Replacements in a Minibinder Against a DUF6099 Family Protein

The target is a DUF6099 family protein from Streptomycetaceae, and its sequence, which may be one domain of the whole, is: MEALRLIRSTRHALTQARSVPEVLVEAWQACALTEAVGGHLALHGEEALRAGAQLLAEAGGHAGGCLDRPPDDWTGFGRAARLTELAEPGAVLRELRGLIHEVAEALIIVACGADTEALYWQCIDAVDAAAECKDAVTELLRTLHEEPDRDRDPDPDLVPDPDPDPAEPPERAAPVTVTLQPPCPG
The starting design, a minibinder of 66 residues, is: SSEDEFRRLFRAFARLYELARNGEASVDIFIKLLERALEFLDRSGDDSPEIKIMKEFLRDLLEILR

Computed backbone of the complex, before any changes:
Amino acid sequence: MEALRLIRSTRHALTQARSVPEVLVEAWQACALTEAVGGHLALHGEEALRAGAQLLAEAGGHAGGCLDRPPDDWTGFGRAARLTELAEPGAVLRELRGLIHEVAEALIIVACGADTEALYWQCIDAVDAAAECKDAVTELLRTLHEEPDRDRDPDPDLVPDPDPDPAEPPERAAPVTVTLQPPCPG
Amino acid sequence: SSEDEFRRLFRAFARLYELARNGEASVDIFIKLLERALEFLDRSGDDSPEIKIMKEFLRDLLEILR
């Protein structure tokens, strides 16, 4: 099955999830798809993508490892196992990044309402791993020249106008220059 | 190791804080996330140095965001 179709099916299933177990299953499916897309690009994609695709596959596998599978899960035939074709790498990667973003949002909501500490920390670990997947997808899109430069340094003659009406985002974050370093334990 | 796990959790919260600061994530949802973490850590009764450091870090983030 073509990758874009599998990713869209997972995004739809995630919007239909109505319980924590259903969210966790779809989050796991999304991570497995991330791994499979990365693996497919590494084996069959352009040479320029190979290293980045391997990193994506590893990040997807790690993210899936943060989420528990049922012990009798024989879904080696899950959605990721049906991947046979990746027609439009840029479109697939953009759709995958959207799915990963939605998974992270859903896991944050699960964590906010978690009944147990174990579920809470599992979701936090998975959100962190999902952020690494998003970063890997973004770097692949940059390699394909299908992503705006992160540090815009355009030709002076081509500088686009800034947004003329800076709408206030939800509550302004703390001072822009504050950089937090995690404390280094022992 | 438990030391590596502790580092990963600090990194996760720092990353989420940066997303909230940059307007890429909801500040209100992140505040709820931090409050939930502190509820669990307070309930555990664990007074280990690592947990004390984590609680202080999470409280500092809340103070900045509020």
Every complex and every binding outcome described here comes out of a computer prediction; none has been measured.

Q: The first parent is the starting design. On its helix 1, Phe13 packs against the target's Tyr120, Trp121 and Ile124, while Glu18, on the same helix, has no steady contact with the target. What happens with two replacements together, phenylalanine 13 to leucine and glutamate 18 to alanine?

A: The new design is far less likely to bind, by the model. Leu13 now only grazes the target's Leu180, Ala18 touches nothing steadily, and the binder shifts in its pose. A probable reason is that leucine, though greasy, has no aromatic ring to lay against Tyr120 and Trp121. The two replacements came together, so the blame can't be assigned with certainty. The parent stays as it was.

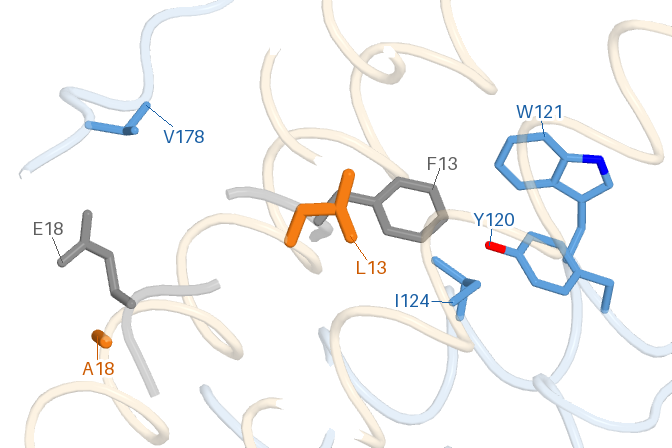
Phenylalanine 13 to leucine and glutamate 18 to alanine, with the old side chains in gray, the new ones in orange and the target's Tyr120, Trp121, Ile124 and Val178 in blue. Only one of the repeated predictions is pictured each time, with dashes for its possible hydrogen bonds; the text goes by what most predictions agree on, which may be fewer bonds.

Q: Suppose Phe13 becomes a longer, more flexible side chain instead. This design carries phenylalanine 13 to methionine, along with phenylalanine 10 to tryptophan on helix 1 and phenylalanine 57 to tyrosine on helix 3. In the parent, neither Phe10 nor Phe57 has a steady target contact. Does methionine fill the place of the ring?

A: By the model, this design too is far less likely to bind than the parent. Met13 has no steady contact with the target, nor does Trp10, and Tyr57 picks up only Val178 as the pose shifts. The loss of the ring at 13 may again be the cause, but the other two replacements can't be cleared. Nothing is carried forward.

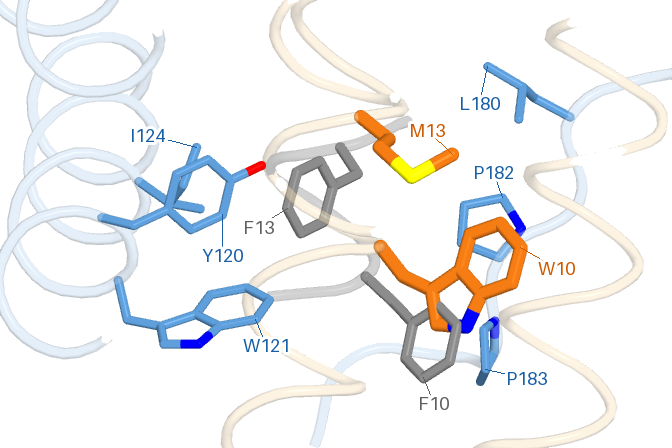
Phenylalanine 10 to tryptophan and phenylalanine 13 to methionine, near the target's Tyr120, Trp121, Ile124, Leu180, Pro182 and Pro183.

Q: Now consider Leu33, on helix 2. Its side chain packs among the target's Ile108, Ala111, Cys112, Tyr120 and Ile124, and its backbone hydrogen bonds to Tyr120. On helix 1, Arg15 forms a salt bridge with the target's Asp128, hydrogen bonds to that residue's backbone, and packs on Ala131. What do leucine 33 to alanine and arginine 15 to histidine do together?

A: The model makes this design far less likely to bind. Ala33 keeps the backbone hydrogen bond to Tyr120 but loses all the side-chain packing, and His15 packs on the target's Val127 and Ala131 without the salt bridge. Alanine is probably too small to fill the greasy pocket, and histidine is a weaker partner for an acid than arginine is. The design doesn't show which loss weighs more, and the parent is unchanged.

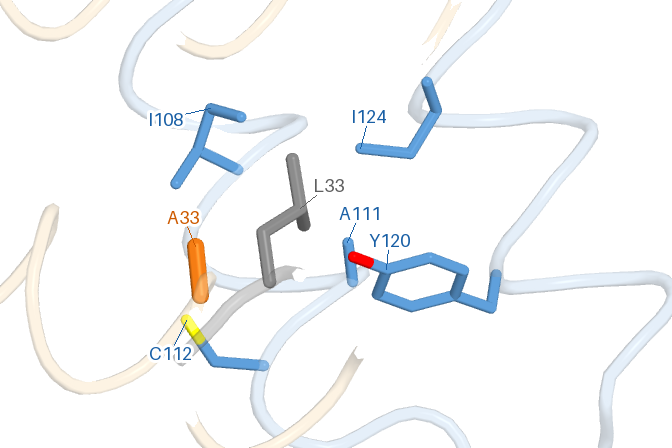
Leucine 33 to alanine, with the target's Ile108, Ala111, Cys112, Tyr120 and Ile124.

Q: Can gentle swaps between similar greasy residues matter? Here leucine 34 becomes isoleucine on helix 2, where the old side chain just brushes the target's Tyr120, and isoleucine 53 becomes leucine on helix 3, where the old one has no steady target contact.

A: They can: the design is less likely to bind, by the model. Ile34 loses its slight touch, and Leu53 comes only within grazing distance of the target's Pro183 and Cys184. These contacts are too faint to explain the result, so the reason stays open. The parent is kept.

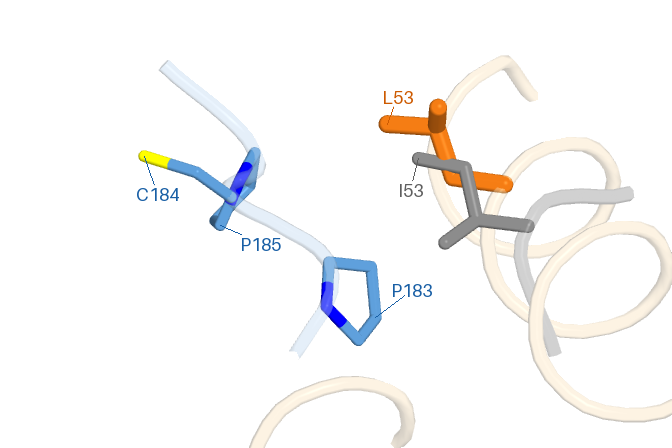
Isoleucine 53 to leucine, near the target's Pro183, Cys184 and Pro185.

Q: Two residues on helix 2 sit over the target's Tyr120. Arg36 packs on Cys112 and Tyr120, and its side chain hydrogen bonds to the backbone of Ala114. Phe40 packs on Asp115, Thr116, Glu117 and Tyr120. What follows from arginine 36 to lysine and phenylalanine 40 to asparagine, with valine 27 to phenylalanine added at a helix 2 position that has no steady target contact?

A: The outcome is a design far less likely to bind, by the model, which can't even settle on a trustworthy placement for the binder. The new contacts therefore can't be read. One plausible factor is that asparagine, small and polar, can't replace the greasy ring of Phe40, but three replacements came at once. The parent remains.

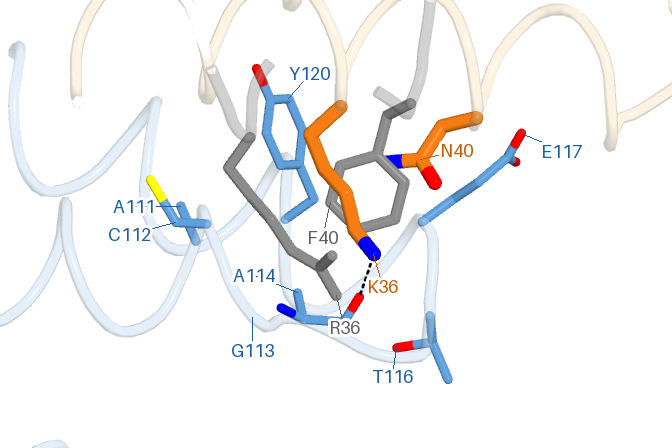
Arginine 36 to lysine and phenylalanine 40 to asparagine, with the target's Ala111, Cys112, Gly113, Ala114, Thr116, Glu117 and Tyr120.

Q: What if small side chains grow? Ala12, on helix 1, packs on the target's Asp128, and Ala25, in the loop between helices 1 and 2, has no steady target contact. This design makes two replacements, alanine 12 to isoleucine and alanine 25 to isoleucine.

A: This one is more likely to bind, by the model. Ile12 still packs on Asp128, while Ile25 now reaches the target's Ile108. The pose shifts, and the neighbouring Glu24 gains a salt bridge with the target's Lys134. A likely reason is the extra greasy surface, especially where Ile25 meets Ile108, though the pair can't be separated. Both isoleucines are carried forward in the new parent.

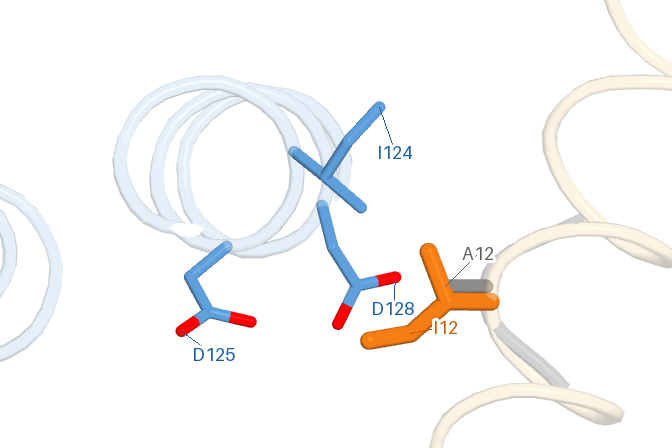
Alanine 12 to isoleucine, with the old binder laid onto the new pose and the target's Ile124, Asp125 and Asp128 shown.

Q: Phe40 still packs on the target's Asp115, Thr116, Glu117 and Tyr120. Does it tolerate a hydroxyl group? The replacements are phenylalanine 40 to tyrosine and, on helix 1, tyrosine 17 to phenylalanine, at a position without steady target contact.

A: By the model's reckoning, the design is less likely to bind than the parent. Tyr40 packs on Glu117 and Tyr120 but gives up Asp115 and Thr116, and in the shifted pose Leu33 loses its packing on Tyr120. The added polar group may suit this greasy contact poorly, though Phe17 could also play a part. The parent keeps Phe40 and Tyr17.

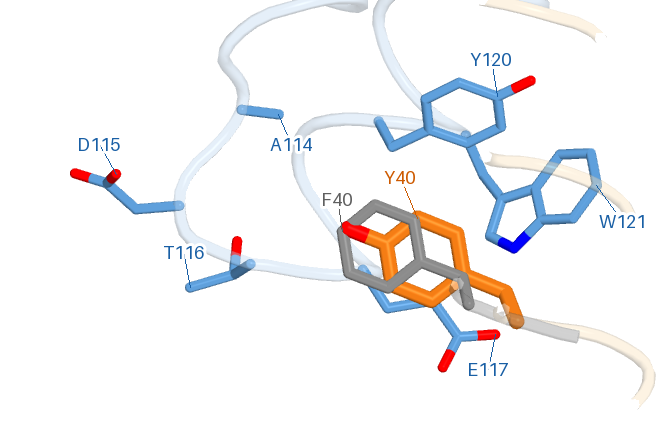
Phenylalanine 40 to tyrosine, with the target's Ala114, Asp115, Thr116, Glu117, Tyr120 and Trp121.

Q: If position 13 favors a ring, will tyrosine do? Phenylalanine 13 to tyrosine is tried with arginine 7 to isoleucine, on helix 1 and without steady target contact, and lysine 32 to tyrosine, on helix 2, where the lysine packs on the target's Cys112.

A: The design is less likely to bind, by the model. Tyr13 hydrogen bonds to the target's Tyr120 and still packs on Trp121 and Ile124, and Tyr32 still packs on Cys112. With so much contact kept, the interface doesn't clearly explain the drop, and none of the three replacements can be singled out. The parent stays.

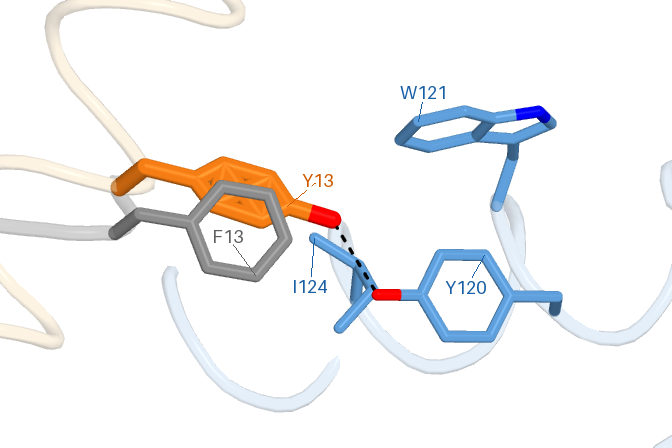
Phenylalanine 13 to tyrosine, beside the target's Tyr120, Trp121 and Ile124.

Q: Arg8, on helix 1, forms a salt bridge with the target's Asp125 in the current parent. How much might that matter? The design combines arginine 8 to threonine with phenylalanine 57 to valine on helix 3, where the phenylalanine has no steady target contact.

A: Quite a lot, perhaps: the design is far less likely to bind, by the model. Neither Thr8 nor Val57 has a steady target contact. The pose shifts, and both Phe13 and Leu33 lose their packing on Ile124. Threonine is short and uncharged, so it can't answer the negative charge of Asp125, which is the likeliest reason the contacts offer. The parent keeps Arg8 and Phe57.

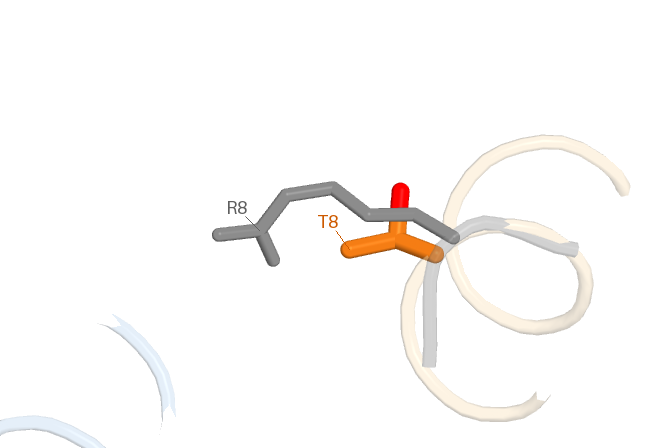
Arginine 8 to threonine, with the old binder laid onto the new pose and no target residue close enough to be drawn.

Q: Can one positive residue stand in for another? Arg11, on helix 1, forms a salt bridge with the target's Asp128. Arginine 11 becomes lysine here, and phenylalanine 40 to tyrosine comes with it, at the position packed on Asp115, Thr116, Glu117 and Tyr120.

A: The model finds this design less likely to bind. Lys11 has no steady target contact, and Tyr40 again packs only on Glu117 and Tyr120. Arg15 gains a salt bridge with the target's Asp135 but loses its hydrogen bond to the backbone of Asp128. The narrower packing at 40 may contribute, as may the lost salt bridge at 11. Neither replacement is kept.

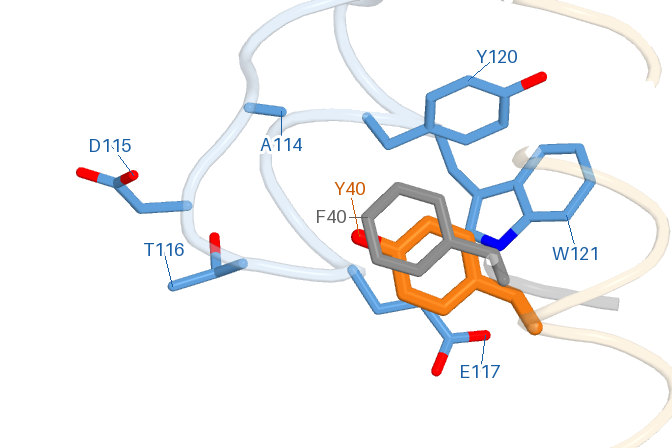
Phenylalanine 40 to tyrosine, near the target's Ala114, Asp115, Thr116, Glu117, Tyr120 and Trp121.

Q: What if both Arg36 and Phe40 turn into neutral, polar residues? Arg36 packs on the target's Cys112 and Tyr120 and hydrogen bonds to the backbone of Ala114, and Phe40 has the packing already described. The replacements are arginine 36 to glutamine, phenylalanine 40 to asparagine, and phenylalanine 6 to leucine on helix 1, where there is no steady target contact.

A: Such a design is less likely to bind, by the model. Gln36 packs only on Tyr120, with the hydrogen bond gone, and Asn40 packs on Glu117 and Trp121 rather than Tyr120. The probable reason is a loss of both reach and greasy surface, though Leu6 can't be excluded. The parent is unchanged.

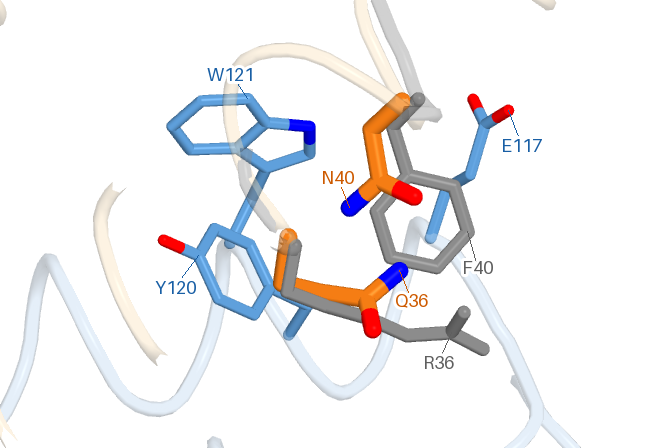
Arginine 36 to glutamine and phenylalanine 40 to asparagine, with the old binder laid onto the new pose and the target's Glu117, Tyr120 and Trp121.

Q: Leu9, on helix 1, packs on the target's Trp121. Would a charged side chain be welcome there? Leucine 9 becomes arginine, alongside serine 26 to asparagine in the loop and arginine 43 to lysine on helix 2, both at positions without steady target contact.

A: The design is more likely to bind, by the model. Arg9 still packs on Trp121, while Asn26 and Lys43 remain without steady target contact. The pose shifts a little, with Ile12 gaining Ile124 and Phe13 losing it. A positive side chain can pair well with an aromatic ring, which may help at position 9, but the contacts hardly prove it. All three replacements are carried into the new parent.

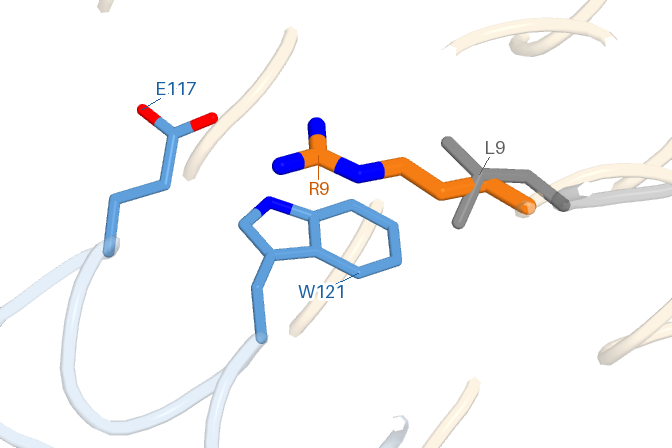
Leucine 9 to arginine, with the target's Glu117 and Trp121.

Q: How far can Leu33 be cut back? Leucine 33 to glycine removes the side chain that packs on the target's Ile108, Ala111, Cys112, Tyr120 and Ile124. Two helix 1 replacements join it: arginine 9 to lysine, on Trp121, and isoleucine 12 to threonine, on Ile124 and Asp128.

A: Binding becomes far less likely, by the model. Lys9 and Thr12 pack on the same target residues as before, and Gly33 keeps only its backbone hydrogen bond to Tyr120. The emptied greasy pocket is the most likely reason, in keeping with the alanine design, though the other replacements are not cleared. The parent holds.

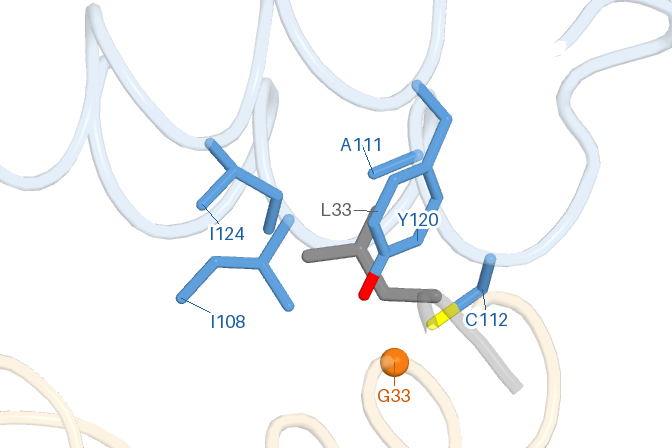
Leucine 33 to glycine, with the target's Ile108, Ala111, Cys112, Tyr120 and Ile124.

Q: Could more bulk at position 37 make up for a lost ring at 13? On helix 2, Ala37 packs on the target's Tyr120; Phe13 packs on Tyr120 and Trp121; Arg9 packs on Trp121. The replacements are alanine 37 to methionine, phenylalanine 13 to aspartate and arginine 9 to leucine.

A: It does not, since the design is less likely to bind, by the model. Met37 packs on Tyr120 and Trp121 and its backbone hydrogen bonds to Tyr120, and Leu9 still packs on Trp121, but Asp13 merely grazes Leu180. A small, negatively charged side chain is probably a poor substitute for a ring between aromatic neighbours. Met37 itself goes unjudged, and the parent stays.

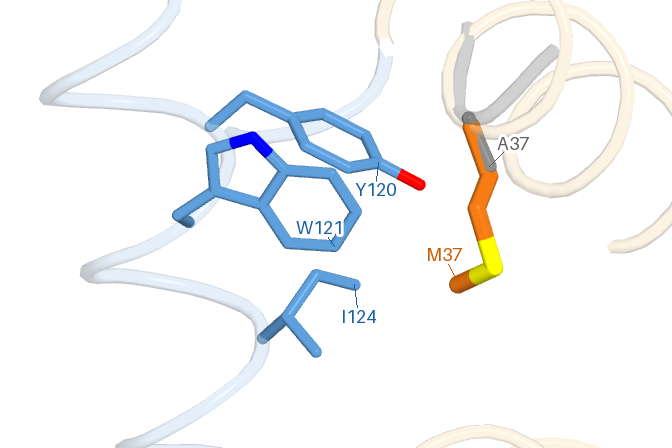
Alanine 37 to methionine, with the old binder laid onto the new pose and the target's Tyr120, Trp121 and Ile124.

Q: Are milder replacements at 36 and 40 acceptable together? Arginine 36 becomes lysine and phenylalanine 40 becomes tyrosine, each leaving the contacts described earlier, and phenylalanine 57, still without steady target contact, becomes leucine.

A: The design comes out less likely to bind, by the model. Lys36 keeps a hydrogen bond to the backbone of Ala114 and packs on Ala114 and Tyr120, but loses Cys112. Tyr40 hydrogen bonds to the backbone of Ala114 and Thr116 and packs on Thr116, Glu117 and Tyr120. Those new bonds don't bring a better outcome, and the contacts alone don't say why. The parent is kept.

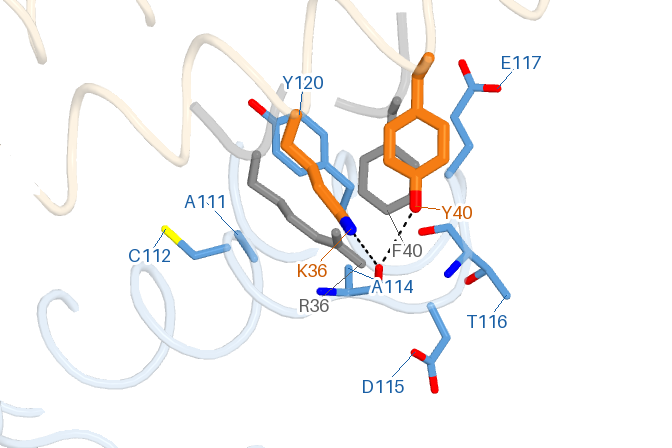
Arginine 36 to lysine and phenylalanine 40 to tyrosine, with the target's Ala111, Cys112, Ala114, Asp115, Thr116, Glu117 and Tyr120.

The best design overall is therefore the last parent, which differs from the start by Arg9, Ile12, Ile25, Asn26 and Lys43. It is far more likely to bind than the starting design, by the model, and its predicted pose is a confident one.
The final sequence is: SSEDEFRRRFRIFARLYELARNGEINVDIFIKLLERALEFLDKSGDDSPEIKIMKEFLRDLLEILR

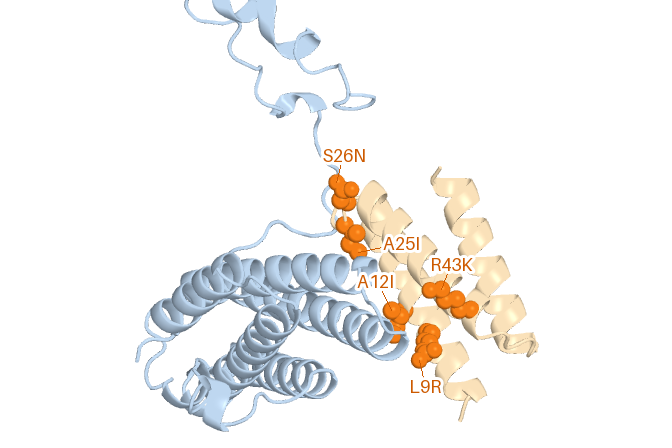
The whole final complex, with the target in pale blue, the binder in pale orange and the side chains that differ from the start as orange spheres.

So what does this target want from a binder? The predictions favor a greasy core around the target's Tyr120, flanked by positive charge. Leu33 fills the pocket beside Ile108, Cys112 and Ile124, and both designs that shrink it fare far worse. Position 13 favors phenylalanine: leucine, methionine, tyrosine and aspartate all come in losing designs, though never alone. Position 40 also favors phenylalanine, since tyrosine and asparagine lose in every combination tried.

Around this core, the target's acids favor arginine: Arg8 faces Asp125, and Arg15 faces Asp128 and Glu132. Arg36 combines packing with a hydrogen bond to the backbone of Ala114, and neither lysine nor glutamine improves on it in company. Isoleucine at 12 and 25 and arginine at 9 arrive in winning designs, but their separate shares are unknown. What the predictions advise against is trimming Leu33, giving up the rings at 13 and 40, or removing the positive charge that faces the acids. Because most replacements came in groups, these are leanings to test one at a time, not settled rules.